A phenylalanine sits on a surface loop of our target, a TlpA family protein disulfide reductase, with a tryptophan on another loop nearby. Facing them is a 78-residue minibinder built from three helices. All structures and binding effects described here are computed, and none has been measured.

Target sequence: MGYTWRLVSVASAAPVRPEPAPPMALYATPRPVPNIRFQNADGRTLNLADFRGKVLLVNLWATWCTPCREEMPTLDQLQAHLGGPEFQVLAISQDVAGADAVKAFFRKIGIRHLNLYVDKTGHSAEQLGVFGIPTTVLIDRKGRALGRRAGAADWDSPAVIALIRRIVGTPQRSVTH

Starting binder: DDFMEIFAKYFYEFLKEMKEKYGGDLEKELDEVMEKIENDEFSLGDYWRFIREIGPKYQDEYEKFFKKMTKKEAELEQ

The phenylalanine is target Phe131, and the starting binder surrounds it with Phe3, Met4 and Phe7 from helix 1 and Leu44 and Tyr47 from helix 2. The tryptophan, target Trp64, meets binder Ile51, Pro56, Gln59 and Tyr62. Each step mutates the best binder so far, called the template, and is compared with it.

## Step 1: L44P + E73L

Introducing L44P + E73L lowers the binder's predicted affinity. Binder Leu44 lies against target Glu126, Gly129 and Phe131, whereas proline only grazes Glu126. On helix 3, binder Glu73 has no lasting contact, and its replacement just brushes Phe131. The lost packing at position 44, along with proline's tendency to disturb helices, is the likelier cause, though the mutations are not tested separately. The starting design remains the template.

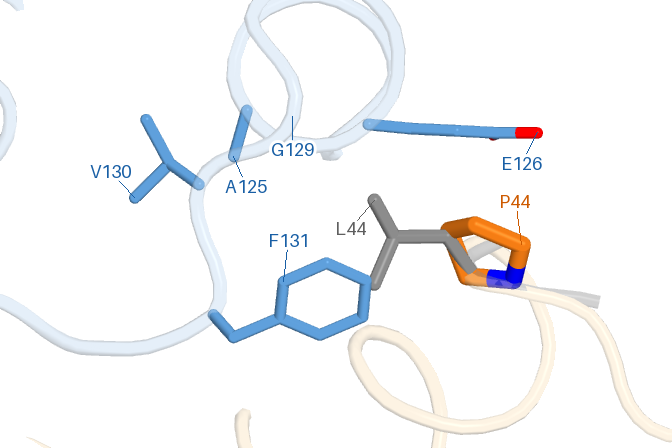
L44P beside target Glu126, Gly129 and Phe131, with the old side chain in gray, the new one in orange and target residues in blue. Throughout, dashed lines are the polar contacts of just the one model drawn; the description keeps to bonds found in a majority of the models.

## Step 2: Y62Q

Y62Q moves predicted binding upward. Binder Tyr62, on helix 3, rests against target Trp64 and Ile133 and hydrogen-bonds to the Ile133 backbone. Glutamine keeps only the Trp64 contact, so the contacts alone don't explain the gain. Perhaps a slimmer, more flexible side chain is easier to fit between the two target loops. Gln62 joins the template.

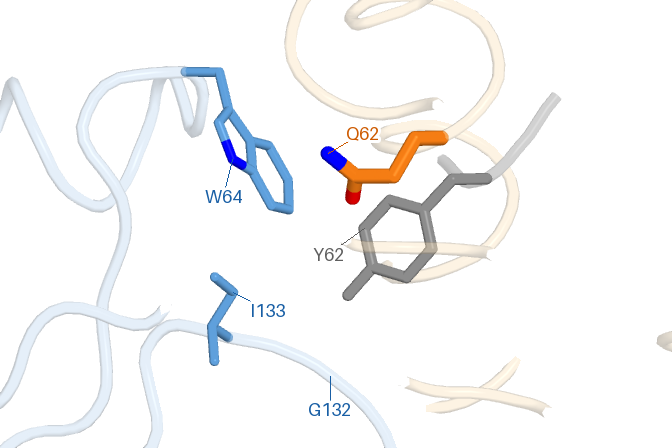
Y62Q with target Trp64, Gly132 and Ile133.

## Step 3: E63D + T70I

With E63D + T70I, the modelled association with the target seems to improve. Both positions are on helix 3. Binder Glu63 leans on target Pro67, while the shorter aspartate sits against target Thr66 and hydrogen-bonds to its side chain and backbone. Binder Thr70 hardly reaches target Ala150, but the larger, nonpolar isoleucine covers Gly132, Ala150 and Gly151.

Elsewhere, binder Gln59 gains a hydrogen bond to target Arg69, and binder Trp48 loses its packing against Phe131 and Gly132. The new polar bonds, the added nonpolar coverage or both could account for the gain. Both mutations are carried forward.

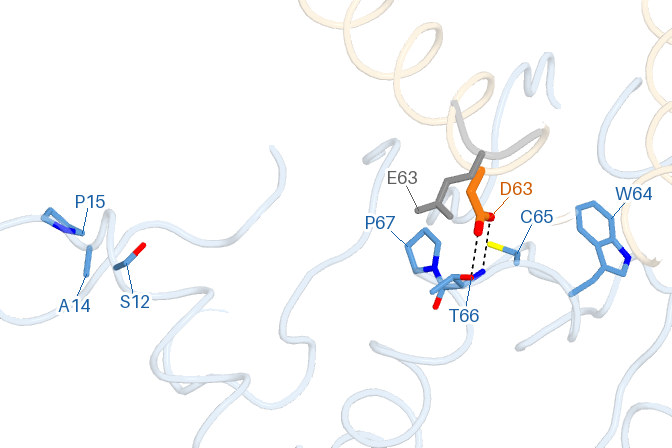
E63D beside target Trp64, Cys65, Thr66 and Pro67.

## Step 4: Q62Y + E73Y

With Q62Y + E73Y in place, the binder is predicted to underperform the template. Binder Tyr62 recovers its packing and backbone hydrogen bond with target Ile133. Binder Tyr73 only skims Phe131, where glutamate also skimmed target Arg148 and Ala150.

Neighboring contacts shift both ways: binder Trp48 picks up target Glu126 and Gly132, for example, while binder Asp63 and Ile70 lose packing against Thr66 and Gly151, respectively. The result agrees with step 2 in favoring glutamine at 62, although Tyr73 may contribute. Neither mutation is kept.

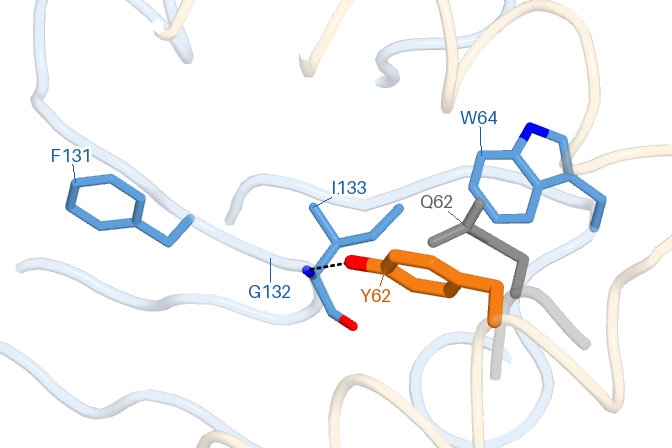
Q62Y with target Trp64, Phe131, Gly132 and Ile133.

## Step 5: E53Q + G55V

The computed verdict on E53Q + G55V is a probable impairment, and a large one. On helix 2, binder position 53 gives up a faint contact with target Val96. Binder Val55 presses against target Trp64, which glycine scarcely touched.

Meanwhile, binder Asp63 loses its packing and backbone bond with target Thr66, and binder Gln59 switches its hydrogen bond from Arg69 to Thr66. One reading is that a branched side chain in glycine's place pushes the start of helix 3 out of position. The template stays as it is.

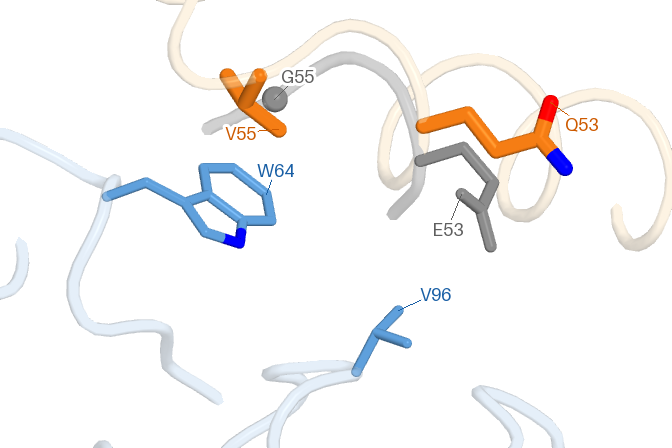
G55V and E53Q with target Trp64 and Val96.

## Step 6: F3H + W48F

The binder bearing F3H + W48F is expected to stick far less well than the template. Binder His3 still contacts target Phe131, but is more polar than phenylalanine, and neighboring Met4 loses touch with that ring.

Binder Trp48 nestles against target Ala125, Val130 and Ile133 and donates a hydrogen bond to the Val130 backbone. Phenylalanine, smaller and lacking the ring NH, loses both that bond and the Ile133 contact. Either mutation could be costly, and both are dropped.

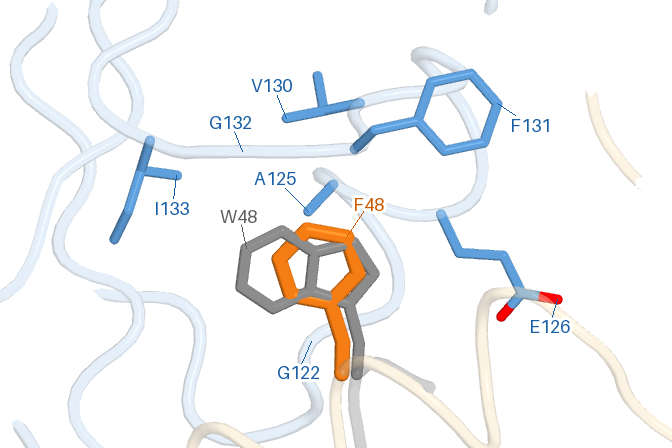
W48F among target Ala125, Val130, Phe131 and Ile133.

## Step 7: R52L

Introducing R52L leaves predicted affinity about unchanged. Binder Arg52, on helix 2, hydrogen-bonds to the backbones of target Gln94, Asp119, Lys120 and Thr121, and lies against Val96, Thr121 and Gly122. Leucine forfeits all those bonds but packs against Gln94, Val96 and Thr121, while binder Trp48 gains contact with target Glu126.

Burying arginine means stripping water from a charge, so its bonds may yield little net advantage over a well-fitting nonpolar group. The template keeps Arg52.

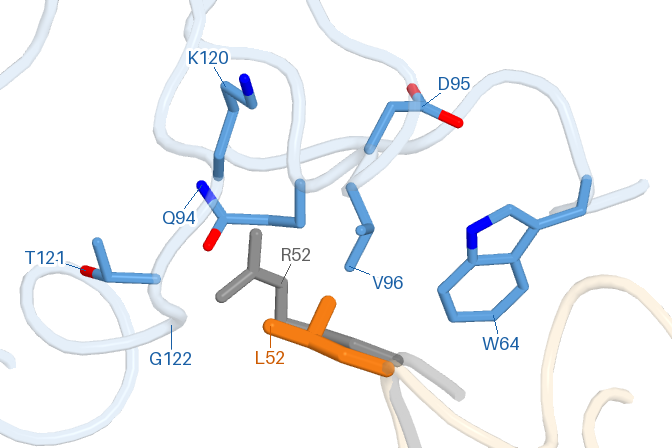
R52L with target Gln94, Val96, Lys120 and Thr121.

## Step 8: F7L

F7L moves predicted binding in neither direction. On helix 1, binder Leu7 contacts target Phe131 as phenylalanine did, although binder Met4 slips off the ring. This suggests that position 7 can do its job with nonpolar bulk, aromatic or otherwise. Phe7 stays in the template.

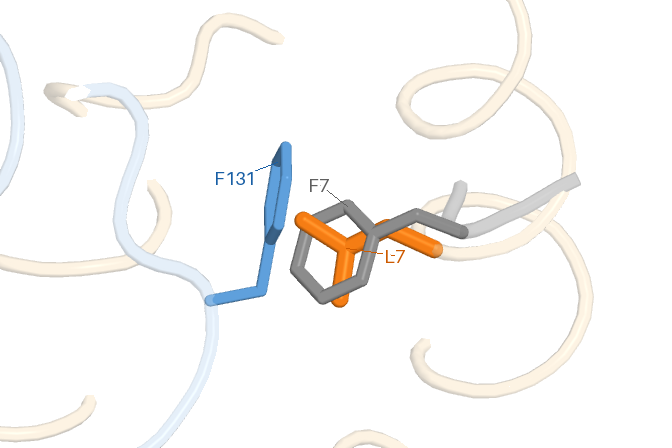
F7L next to target Phe131.

## Step 9: R52F

With R52F, the modelled association seems to deteriorate sharply. Binder Phe52 contacts target Gln94, Val96, Thr121 and Gly122 but makes none of arginine's hydrogen bonds. Leucine lost those too and was tolerated, so their absence is not a sufficient explanation.

Shape is a better candidate. The broad, rigid ring may fit poorly and disturb binder Trp48, which leaves target Ile133 for Phe131 and Gly132. The mutation is discarded.

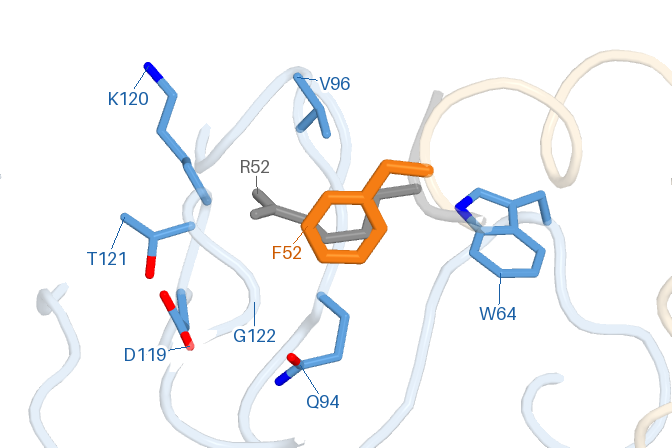
R52F with target Gln94, Val96, Thr121 and Gly122.

## Step 10: Q59S

With Q59S in place, the binder roughly matches the template in predicted binding. Serine at this helix 3 position keeps the contact with target Trp64 but loses glutamine's hydrogen bond to target Arg69. That bond appears to be worth little, as is common when water can substitute for a polar partner. The template retains Gln59.

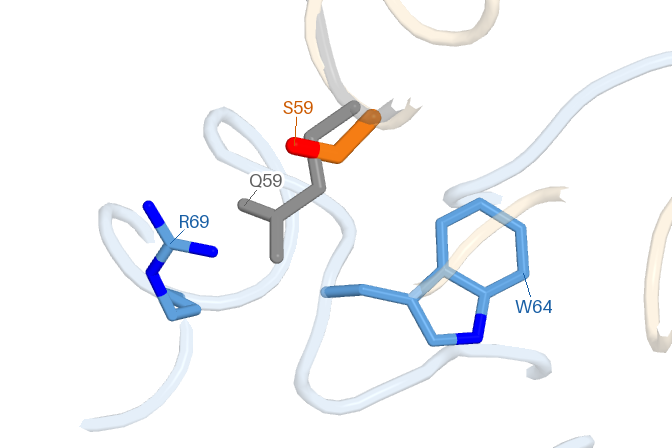
Q59S with target Trp64 and Arg69.

## Step 11: G55A + F66L

For G55A + F66L, the prediction is a probable severe impairment. Binder Phe66, on helix 3, bridges two target loops by touching Trp64 on one and Phe131, Gly132 and Ile133 on the other. Leucine reaches only target Cys65. Binder Ala55 packs against Trp64, which glycine only grazed.

Binder Tyr47 also loses its packing and hydrogen bond with Phe131, and new contacts from binder Leu44 and Glu73 apparently don't compensate. The missing bridge is a plausible cause, but step 5 also replaced Gly55 and fared badly, so both mutations are suspect. Neither is kept.

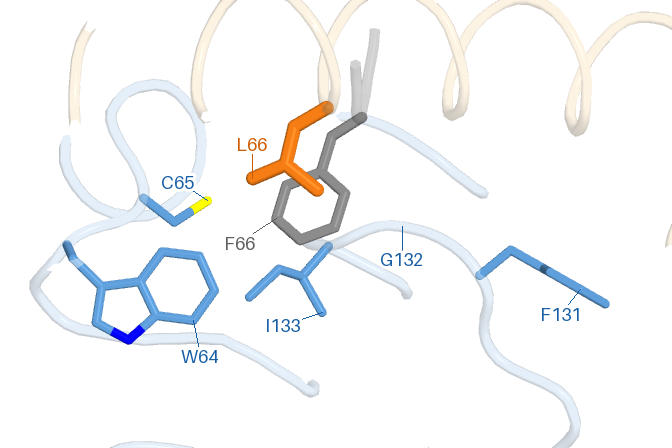
F66L among target Trp64, Cys65, Phe131 and Ile133.

## Step 12: L44A + Y47F

The binder carrying L44A + Y47F is predicted to hold the target much more weakly than the template does. Binder Ala44 still touches target Glu126 and Phe131 but no longer reaches Gly129. Binder Phe47 stays against Phe131, yet without tyrosine's hydroxyl it cannot bond to that residue's backbone. Both mutations remove contacts with the same loop, which may explain the size of the drop, though their shares are unknown. The template is unchanged.

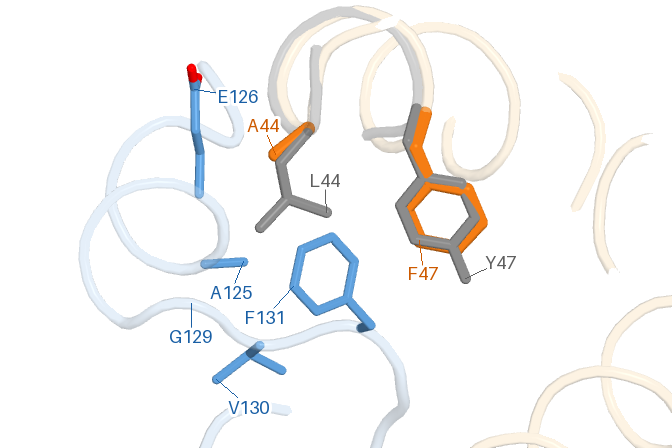
L44A and Y47F beside target Glu126, Gly129 and Phe131.

## Step 13: L44R + P56W

Introducing L44R + P56W greatly reduces computed affinity. Binder Arg44 keeps only the Phe131 contact, losing target Gly129 and even the oppositely charged Glu126. Binder Trp56 lies against target Trp64, as proline did.

Other contacts weaken too: binder Arg52 loses its bond to target Gln94, binder Gln59 its bond to Arg69, and binder Asp63 its packing against Thr66. Added bulk at either position may change how the helices sit. Both mutations are left behind.

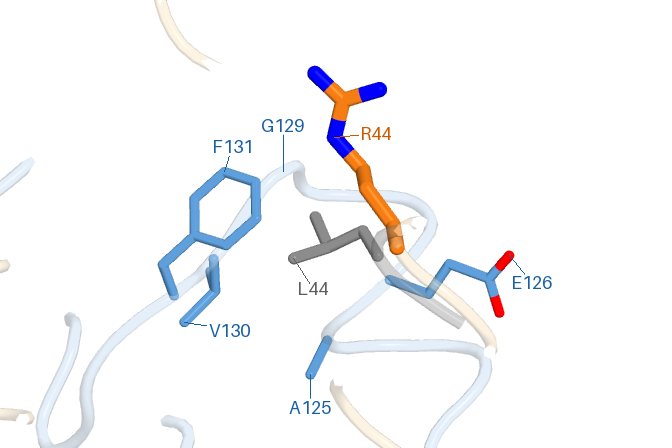
L44R with target Glu126, Gly129 and Phe131.

## Step 14: E53K + L76F

E53K + L76F shifts predicted binding upward. Binder Lys53 loses glutamate's glancing contact with target Val96, and position 76 on helix 3 has no stable target contact before or after. Direct contacts therefore don't explain the gain. A change in overall charge or in the binder's own packing might. Both mutations enter the template.

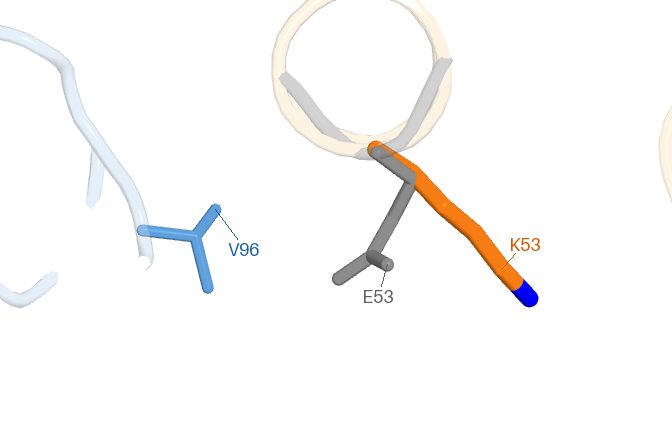
E53K near target Val96.

## Step 15: F7L + E73L

F7L + E73L is a probable wash for predicted binding. Both binder positions contact target Phe131 before and after, and binder Met4 loses that contact, as in step 8. The tolerance of Leu73 here points further toward proline as the problem in step 1, although the template has changed since then. Neither mutation is adopted.

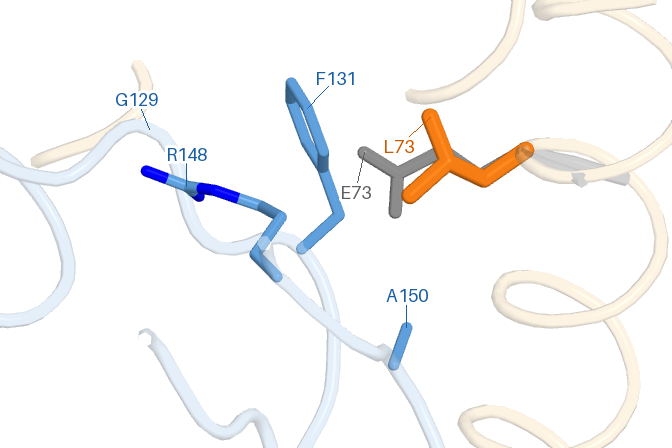
E73L with target Phe131, Arg148 and Ala150.

## The resulting design

The best design overall is the template from step 14, carrying E53K + Y62Q + E63D + T70I + L76F. It is predicted to bind far better than the starting design, and its interface is modelled with confidence.

Final binder: DDFMEIFAKYFYEFLKEMKEKYGGDLEKELDEVMEKIENDEFSLGDYWRFIRKIGPKYQDEQDKFFKKMIKKEAEFEQ

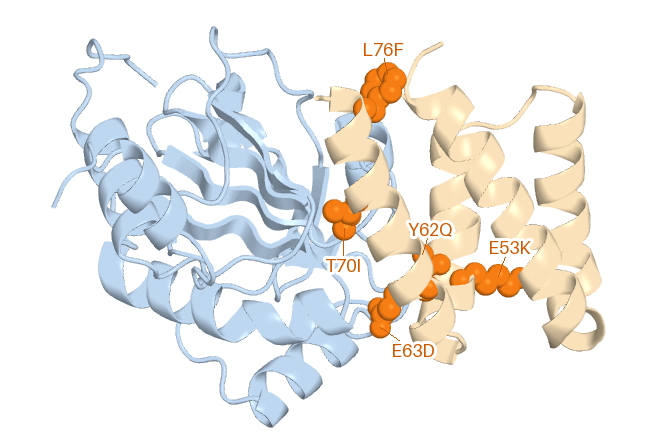
The whole final complex, with the target in pale blue, the binder in pale orange and side chains that differ from the start as orange spheres.

## What this target wants

The predictions favor a nonpolar enclosure for target Phe131, together with hydrogen bonds to the backbone of its loop. Binder Phe3, Met4, Phe7 and Leu44 supply the enclosure, with leucine acceptable at 7. Binder Tyr47 and Trp48 pair aromatic surface with hydrogen bond donors, and Phe66 bridges to target Trp64. Much of this evidence comes from paired mutations, so it supports the group more firmly than any one member.

Around target Trp64, the predictions prefer glutamine to tyrosine at binder position 62. They also favor the combination of a short hydrogen-bonding aspartate at 63, facing target Thr66, and a nonpolar isoleucine at 70, over target Ala150 and Gly151. Binder position 52 accepts arginine or leucine, and 59 accepts glutamine or serine. Lys53 and Phe76 help as a pair, for reasons the interface doesn't reveal.

In the binder, the predictions argue against phenylalanine at 52. With less certainty about individual blame, they also discourage replacing Leu44 or Phe66, putting histidine at 3, removing the donors at 47 and 48, and adding bulk at Gly55 or Pro56.